The starting design is an antibody Fv, a pair of heavy and light variable domains, set against a MurNAc-LAA domain-containing protein from Bacillota. All structures and changes in binding described here are predicted by computation, not measured.

Target sequence: MAVRIYVDQGHNPGNINAGASGNGVVESEVTYWVGIYLAGFLYADQRFEVKVSRPFPDTVLGYDQASSLRARVDEANAWPADYFVSIHVNSNPNPAINGSEVYVYRENSTAYDLGVNVLESIVDLVGTRYNQVRTNPSLYVLRRTSMPAILVELAYLSNLQDAEKLLNDQYLFAFSIYIGILNYLGYSYDPFPRR

Starting design: VH: EVQLVQSGAEVKKPGSSVKVSCKASGYTFNFRYISWVRQAPGQGLEWMGVILPLIRYGNYAQKFQGRVTITADESTSTAYMELSSLRSEDTAVYYCARYLNKYSVALGYWGQGTLVTVSS VL: NFMLTQPHSVSESPGKTVTISCTRSSGDIGIFSVQWYQQRPGSAPTTVIYEDNKRPSGVPDRFSGSIDSSSNSASLTISGLKTEDEADYYCQSSDSSRSHEVFGGGTKLTVL

Here is the predicted structure of the unmutated complex.
């Protein structure tokens, strides 16, 4: 029985639910391609089924921020997904702030354990700063999804070293999330998958 | 240098099928969408569909749903478009095309075109 | 489902300026990027404008694109017309509900 992973690429291209930008990074472009690469790893692995929220570079979800968030959640709930993985890029007015973090609804949860494995994998493989798994029950995609959900903040586009990773290491970020999912599930990594 | 090289012209009878190939080079084939667009003689451009080989995700224009099949063979870096139940109005030049870059849906690289003539 | 409507033909003299319109029937033209293609007889199309107003490398700056939200339309403007600009021009945009590309009907530009 294949595990169903819903990959939510945060934000949209353009002005509806727009993401952050800085240091040559556009958040919606990074989340799009990290999500596509992650879907590639999951698709090639017969133990998974995968859907993405934004299958094309120009996919726009909703007509405002609220409807954009509802569209992603509603699709994941209706499928239904076994796990929900939202991909975002962080920003801070202080350019020294850097690293990766994962948000979940609450501690002592399936999502928290998934988040720890994903974050540890990102830090180990991409080499970003470890900023901990954190709770934020007000995030719509964590509160309204019907399955364990995590929101991954890949790195800070406001930080120059992180911005270079966000531009150059998108495939490695995606691989790290995939490995984190495997580690959480107790699945062995197969370096030569066939589909 | 990105290149898309298509198979040669074909003459087909009504009711048959045609399969046009598009061999890609100069980039990582699996990571980019391949689109198919046709143009009947003296007419405009008509989008048929698209595929992303990496996850074999694609979509077809509603007009062609049920008659078109778009596939990709990663081992040969070749995309295919097969159109079945051919009619005379399917006479057209068929193009494959790839987006200009990974963030755009502008069709920046085009194959040379394949003329398919449907006549009895 | 939406349509992109272009004039069937336009003409203008060398050295002058022409504008080709592209009107979207439903949905906001400003949400999805608009591309413009040039096609000479017997040739595949080439991109002259992408993402509303950007030029690919090698396209002269006399080609420009713009969006008019009030008329829900895009425009291709070609200044300093040359005889080699005589071609068919197509606009293109997307429909996110189906992840689907739509071309305008095309405009034949004649340079007299």
């Amino acid at each position: 029985m294949a595990v169903r992973i819903y990959v939510d690429q945060g934000h949209n291209p353009g002005n509806i639910n727009a993401g952050a930008s800085g240091n040559g990074v556009v958040e919606s472009e990074v989340t799009y391609w990290v999500g596509i690469y992650l879907a590639g790893f999951l698709y090639a692995d017969q133990r998974f089924e995968v859907k993405v929220s934004r299958p094309f570079p120009d996919t726009v979800l909703g007509y405002d921020q609220a409807s954009s968030l509802r569209a992603r959640v509603d699709e994941a709930n209706a499928w239904p997904a076994d796990y929900f993985v939202s991909i975002h890029v962080n920003s801070n007015p202080n350019p020294a702030i850097n690293g990766s973090e994962v948000y979940v609804y609450r501690e002592n949860s399936t999502a928290y354990d998934l988040g720890v494995n994903v974050l540890e994998s990102i830090v180990d493989l991409v080499g970003t700063r470890y900023n901990q798994v954190r709770t934020n029950p007000s995030l719509y995609v964590l509160r309204r999804t019907s399955m364990p959900a995590i929101l991954v903040e890949l790195a800070y586009l406001s930080n120059l070293q992180d911005a270079e990773k966000l531009l150059n290491d998108q495939y490695l970020f995606a691989f790290s999330i995939y490995i984190g999912i495997l580690n959480y599930l107790g699945y062995s990594y197969d370096p030569f998958p066939r589909r | 240098e990105v290149q898309l090289v298509q198979s040669g012209a074909e003459v087909k009878k009504p009711g048959s099928s045609v399969k046009v190939s598009c061999k890609a080079s100069g980039y990582t084939f699996n990571f980019r969408y391949i689109s198919w667009v046709r143009q009947a003689p003296g007419q405009g451009l008509e989008w048929m569909g698209v595929i992303l080989p990496l996850i074999r995700y694609g979509n077809y224009a509603q007009k062609f749903q049920g008659r078109v099949t778009i596939t990709a063979d990663e081992s040969t870096s070749t995309a295919y478009m097969e159109l079945s139940s051919l009619r005379s109005e399917d006479t057209a030049v068929y193009y494959c095309a790839r987006y200009l870059n990974k963030y755009s849906v502008a069709l920046g690289y085009w194959g040379q075109g394949t003329l398919v003539t449907v006549s009895s | 489902n939406f349509m992109l409507t272009q004039p069937h033909s336009v003409s203008e003299s060398p050295g002058k300026t022409v504008t080709i319109s592209c009107t979207r029937s439903s949905g906001d033209i400003g949400i999805f990027s608009v591309q413009w293609y040039q096609q000479r007889p017997g040739s595949a199309p080439t991109t002259v404008i992408y993402e509303d107003n950007k030029r690919p490398s090698g396209v002269p700056d006399r080609f420009s694109g713009s969006i008019d939200s009030s008329s829900n339309s895009a425009s291709l403007t070609i200044s300093g017309l040359k005889t080699e600009d005589e071609a068919d021009y197509y606009c293109q945009s997307s429909d996110s509900s189906r992840s689907h590309e739509v071309f305008g009907g095309g405009t034949k530009l004649t340079v007299l």

Residues are numbered sequentially along each chain, not by an antibody scheme. The heavy chain covers a helical face that includes target Trp33, Ile36, Ala39, Gly40 and Tyr43, and reaches target Gln170 and Tyr171. Both chains meet the target loop running from Pro55 to Val60, and the light chain also touches target Ile16. Each variant is made from, and compared with, the best design so far, called the parent sequence.

Does changing light Phe32 to Glu weaken or strengthen binding to the target? It greatly weakens predicted binding. In CDR-L1, the phenylalanine rests against target Val60, whereas the variant cannot be placed on the target with confidence. A likely reason is that glutamate gives up a hydrophobic contact and brings negative charge near target Asp58.

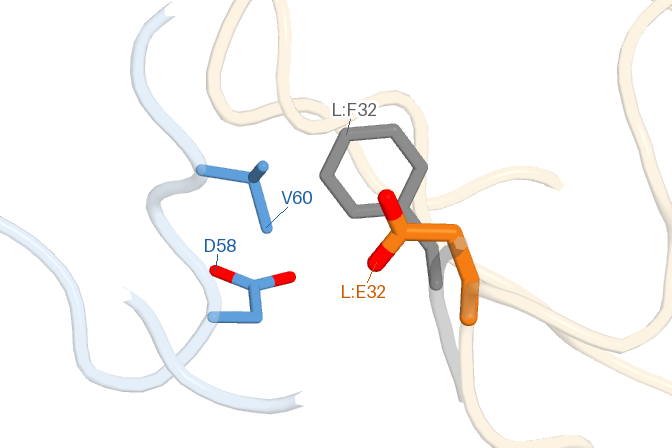
Light Phe32 to Glu, with the old side chain in gray, the new one in orange, and target Asp58 and Val60 in blue. Dashes in these pictures mark polar contacts in a single prediction; the description keeps to bonds found in a majority of the models.

How is binding affected by changing heavy Ile55 to Leu? Positively, in the prediction. Isoleucine at this CDR-H2 position touches only target Ala39, while leucine also reaches target Ile36 and Tyr43, although neighboring heavy Leu54 loses its contact with target Ile36. Moving the branch farther from the backbone seems to spread the same hydrophobic bulk better along the helix. Heavy Leu55 joins the parent sequence.

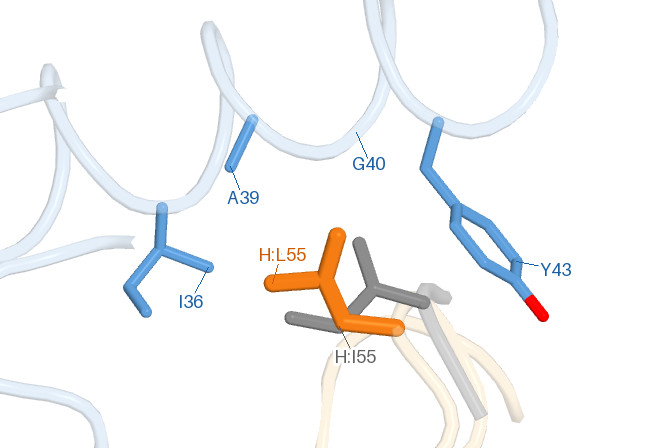
Heavy Ile55 to Leu, with target Ile36, Ala39, Gy40 and Tyr43.

What does changing heavy Leu54 to Ile do to the strength of the complex? It weakens the modelled complex severely. This CDR-H2 leucine lies over target Gly40, where the lack of a side chain leaves the helix backbone exposed. With isoleucine, no reliable binding arrangement emerges. Its branch close to the backbone may fit this spot poorly.

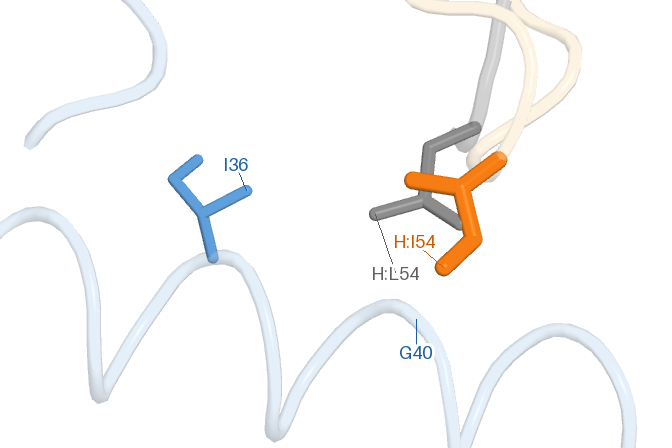
Heavy Leu54 to Ile, with target Ile36 and Gly40.

Does changing light Phe32 to Leu reduce the binder's affinity for the target? No, predicted affinity increases. Leucine keeps the contact with target Val60 and adds target Pro13. Nearby, light Ser94 now packs against target Asp58, and light Ser96 against target Val60. A smaller side chain that is still hydrophobic may let the light chain settle closer. Light Leu32 is carried forward.

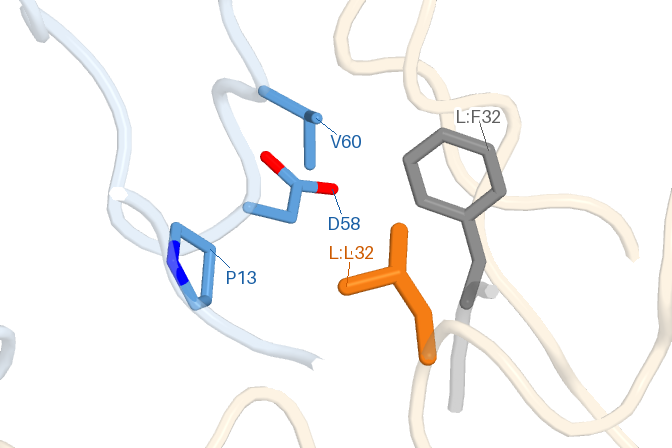
Light Phe32 to Leu, with target Pro13, Asp58 and Val60.

Do heavy Arg32 to Glu, heavy Tyr33 to Phe and heavy Asn59 to His together weaken or strengthen binding? They weaken computed binding by a wide margin. Heavy Tyr33, in CDR-H1, hydrogen-bonds to target Tyr32 and the backbone of target Pro55. Phenylalanine, lacking the hydroxyl, loses those bonds. It also leaves target Trp33, while staying against target Phe56 and Pro57.

Heavy position 32 has no steady target contact either way, and heavy position 59 stays on target Phe56, but packing is lost elsewhere at target Ile36, Val52 and Pro13. The missing hydroxyl is a plausible cause, though this variant cannot separate the changes.

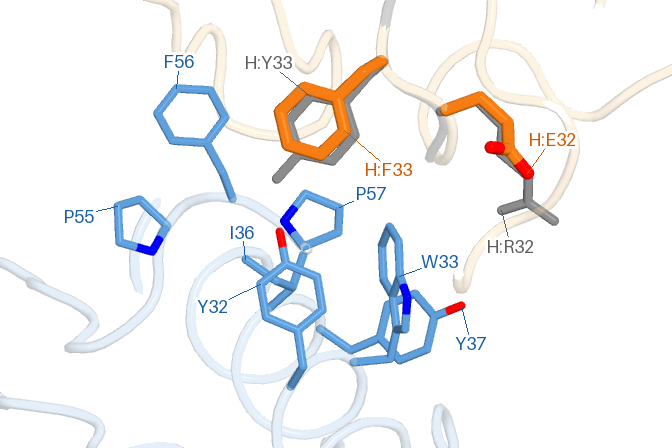
Heavy Tyr33 to Phe and heavy Arg32 to Glu, with target residues including Tyr32, Trp33, Pro55, Phe56 and Pro57.

How is binding affected by changing light Leu32 to Pro? Very negatively, according to the prediction. Proline gives up target Pro13 and Val60 and only grazes target Asp58, against which light Ser94 no longer packs. Its ring probably lacks the reach of leucine and may also distort the loop.

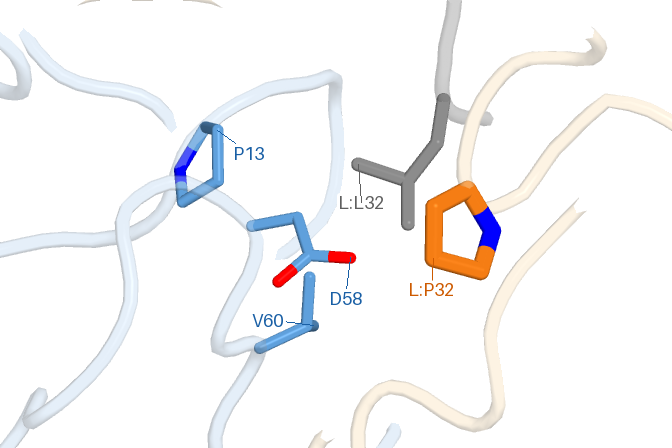
Light Leu32 to Pro, with target Pro13, Asp58 and Val60.

What do heavy Tyr57 to Phe, heavy Val105 to Trp and light His100 to Tyr do to the strength of the complex? They are predicted to weaken it greatly. In the parent sequence, heavy Tyr57 of CDR-H2 lies against target Val52, Pro55 and Phe56, heavy Val105 of CDR-H3 meets target Pro57, and light His100 of CDR-L3 brushes target Asp58. The variant has no dependable placement to compare. Tryptophan might crowd a space that suits valine, but no single change can be blamed.

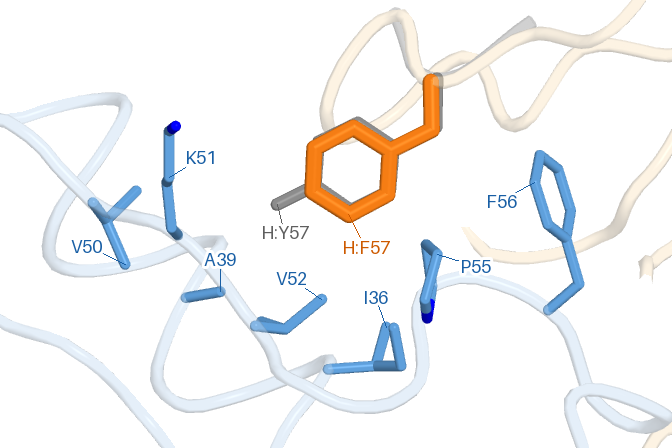
Heavy Tyr57 to Phe, with target residues including Val52, Pro55 and Phe56.

Does changing heavy Tyr33 to His reduce affinity for the target? Yes, expected affinity falls sharply. Like phenylalanine, histidine stays on target Phe56 and Pro57 but loses the packing on target Trp33 and the hydrogen bonds to target Tyr32 and Pro55. It can form hydrogen bonds, but in this setting it seems too short to replace those of tyrosine.

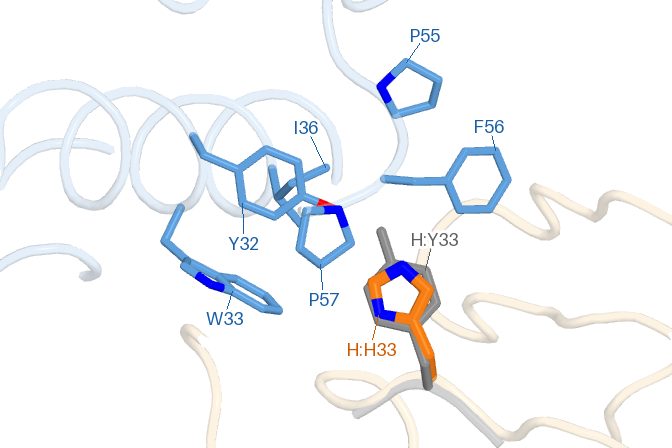
Heavy Tyr33 to His, with target residues including Tyr32, Trp33, Pro55, Phe56 and Pro57.

Do heavy Leu55 to Gly, heavy Tyr57 to Trp and light Ser96 to Gly weaken or strengthen binding? They greatly weaken modelled binding, and the variant's position on the target is uncertain. Together they remove the leucine that covers target Ile36, Ala39 and Tyr43, enlarge the ring beside target Val52, Pro55 and Phe56, and remove the CDR-L3 side chain that touches target Val60. Losing the leucine could well be costly, although its share is unknown.

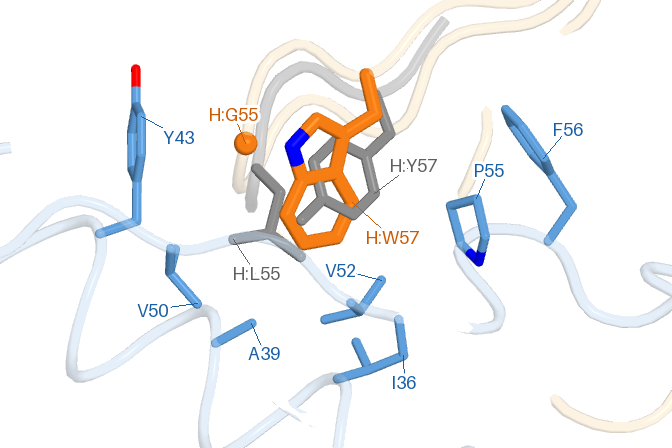
Heavy Tyr57 to Trp and heavy Leu55 to Gly, with target residues including Ile36, Ala39, Tyr43, Val52 and Phe56.

How is binding affected by heavy Tyr33 to His, light Ser96 to Gly and light Ser97 to Arg? Very positively, by the prediction. Where light Ser96 packed against target Val60, glycine makes a backbone-to-backbone hydrogen bond with it. Light Arg97 just brushes that valine, whereas the serine had no steady contact. Heavy His33 packs against target Trp33 and Pro57, without the tyrosine's hydrogen bonds or its contact with target Phe56.

Since the histidine alone did badly in the same parent sequence, one or both light chain changes appear to make the difference. Glycine's flexibility may let the backbones pair, but its effect is not isolated, and it was also present in the preceding, much poorer variant. All three changes enter the parent sequence.

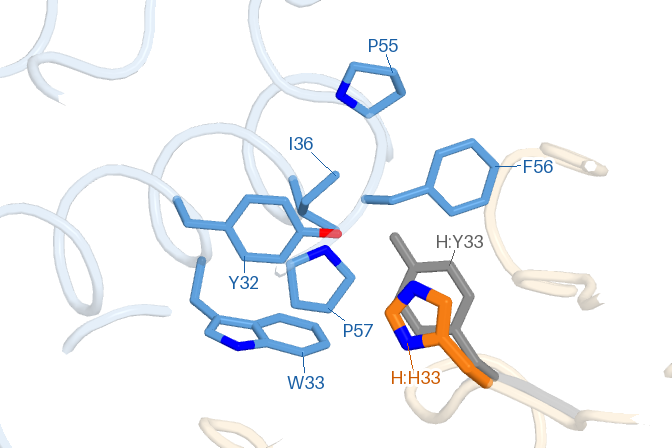
Heavy Tyr33 to His, with target Tyr32, Trp33, Ile36, Pro55, Phe56 and Pro57.

What does heavy Leu54 to Ile do to the strength of the complex in this new parent sequence? It again weakens the predicted complex greatly. Isoleucine still touches target Gly40, but heavy Leu55 loses target Ile36 and heavy Tyr57 loses target Val52. Heavy His33 trades target Trp33 for target Phe56 and a hydrogen bond to the backbone of target Pro55, while heavy Tyr99 gains target Pro57. The altered branching appears to dislodge its CDR-H2 neighbors, at a cost those gains do not repay.

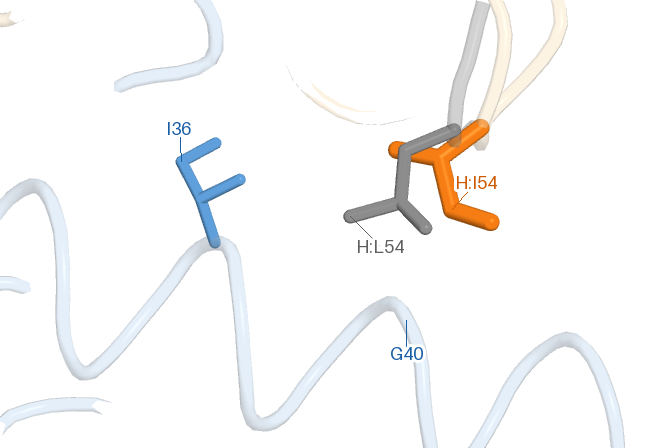
Heavy Leu54 to Ile, beside target Ile36 and Gly40.

Does changing heavy Tyr57 to Met reduce the binder's affinity? No, computed affinity seems steady. Methionine keeps target Pro55 but lets go of target Val52 and Phe56, and heavy Leu55 loses target Ile36. The contacts do not explain why this costs so little, which also casts doubt on similar losses as the explanation for heavy Ile54. With no clear gain, the parent sequence keeps its tyrosine.

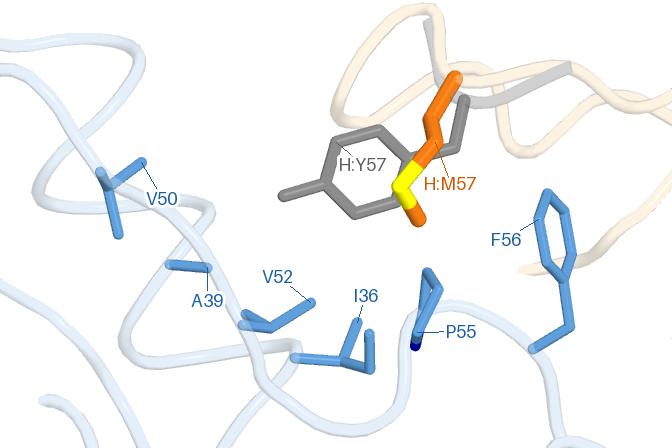
Heavy Tyr57 to Met, with target residues including Val52, Pro55 and Phe56.

Does changing heavy Leu55 to Trp weaken or strengthen binding? It is predicted to weaken it greatly. Tryptophan retains target Ile36, Ala39 and Tyr43 and extends to target Gly40 and Val52, while heavy Tyr57 loses that valine. Touching more of the target need not mean fitting it better, and the large ring probably crowds the site.

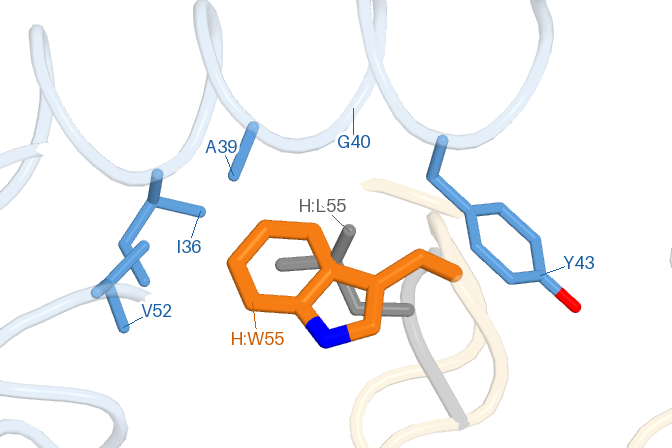
Heavy Leu55 to Trp, with target Ile36, Ala39, Gly40, Tyr43 and Val52.

How is binding affected by changing light His100 to Thr? It isn't, really, as far as the prediction shows. Either side chain makes only glancing contact with target Asp58, so there seems little to gain or lose in this exchange. The histidine stays.

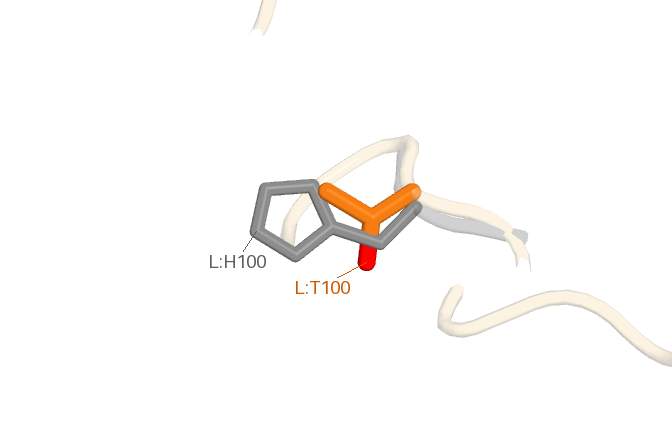
Light His100 to Thr, with no target residue near enough to be drawn.

What do heavy Phe31 to Asp, heavy Leu54 to Ile and light Glu101 to Gln do to the strength of the complex? They weaken it in the model. In CDR-H1, heavy Phe31 lies against target Tyr37 and Tyr171, and aspartate keeps only the former. Heavy Ile54 stays on target Gly40, with its neighbors again losing target Ile36 and Val52, while heavy His33 gains target Phe56 and heavy Tyr99 gains target Pro57.

In CDR-L3, glutamine replaces a like-charge approach to target Asp58 with a hydrogen bond, and light Glu51 no longer sits near the similarly charged target Glu29. This relief may be why the setback is smaller than with heavy Ile54 alone, but the glutamine is not tested separately. None of these changes is kept.

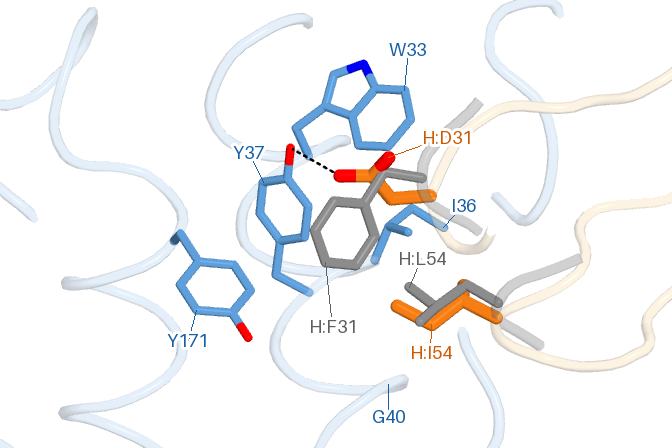
Heavy Leu54 to Ile and heavy Phe31 to Asp, with target Trp33, Ile36, Tyr37, Gly40 and Tyr171.

Does changing heavy Lys102 to Val reduce affinity for the target? Yes, predicted affinity decreases. At this CDR-H3 position, valine preserves both the packing and the backbone hydrogen bond to target Trp33. It cannot make the lysine's hydrogen bonds to target Tyr37 and Gln170, which probably explains the decline, even though heavy Tyr99 picks up target Pro57.

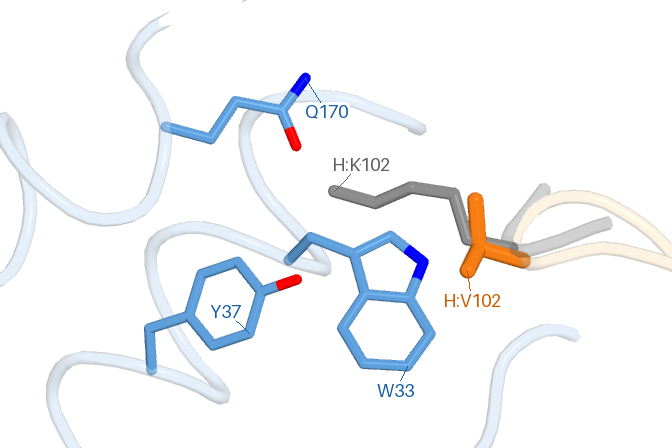
Heavy Lys102 to Val, with target Trp33, Tyr37 and Gln170.

Does changing light Leu32 to Glu weaken or strengthen binding? It weakens computed binding severely. The packing on target Pro13 and Val60 disappears, and the new carboxylate sits close to that of target Asp58. Light Arg97 gains a contact with target Tyr63, but lost packing and charge repulsion appear to outweigh it, in line with the earlier glutamate here.

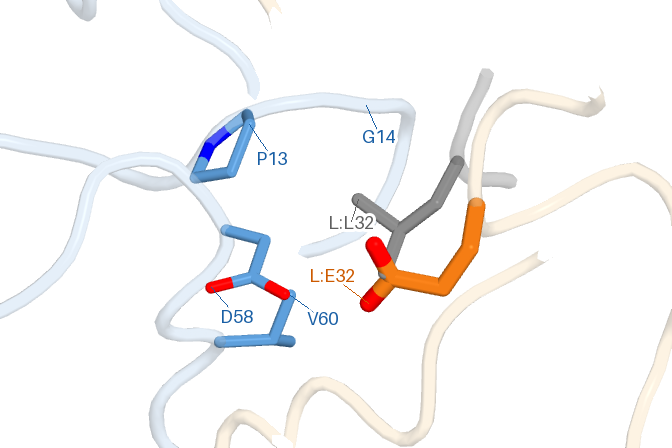
Light Leu32 to Glu, with target Pro13, Gly14, Asp58 and Val60.

The best design overall carries heavy Tyr33 to His, heavy Ile55 to Leu, light Phe32 to Leu, light Ser96 to Gly and light Ser97 to Arg. It is predicted to bind far better than the starting design, and its interface is modelled with confidence.

Final design: VH: EVQLVQSGAEVKKPGSSVKVSCKASGYTFNFRHISWVRQAPGQGLEWMGVILPLLRYGNYAQKFQGRVTITADESTSTAYMELSSLRSEDTAVYYCARYLNKYSVALGYWGQGTLVTVSS VL: NFMLTQPHSVSESPGKTVTISCTRSSGDIGILSVQWYQQRPGSAPTTVIYEDNKRPSGVPDRFSGSIDSSSNSASLTISGLKTEDEADYYCQSSDGRRSHEVFGGGTKLTVL

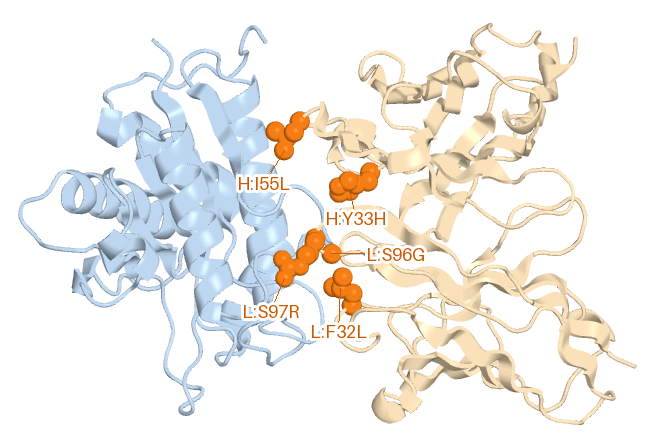
The whole final complex, with the target in pale blue, the binder in pale orange, and side chains that differ from the start as orange spheres.

Against this target, the predictions favor medium-sized hydrophobic side chains of a particular shape: leucine at heavy 54 over target Gly40, at heavy 55 against target Ile36, Ala39 and Tyr43, and at light 32 against target Pro13 and Val60. At heavy 102 they favor a long hydrogen-bond donor, lysine, reaching target Tyr37 and Gln170. The best design also keeps aromatic rings at heavy 31, against target Tyr37 and Tyr171, and heavy 103, against target Glu29 and Trp33, though neither is tested alone.

Light Gly96, whose backbone pairs with target Val60, is favored as a set with light Arg97 and heavy His33. Without those light chain changes, tyrosine is preferred at heavy 33. There is some freedom at heavy 57, which accepts methionine, and light 100, which accepts threonine. The predictions argue against isoleucine at heavy 54, tryptophan at heavy 55, valine at heavy 102, and either proline or a negative charge at light 32, next to target Asp58.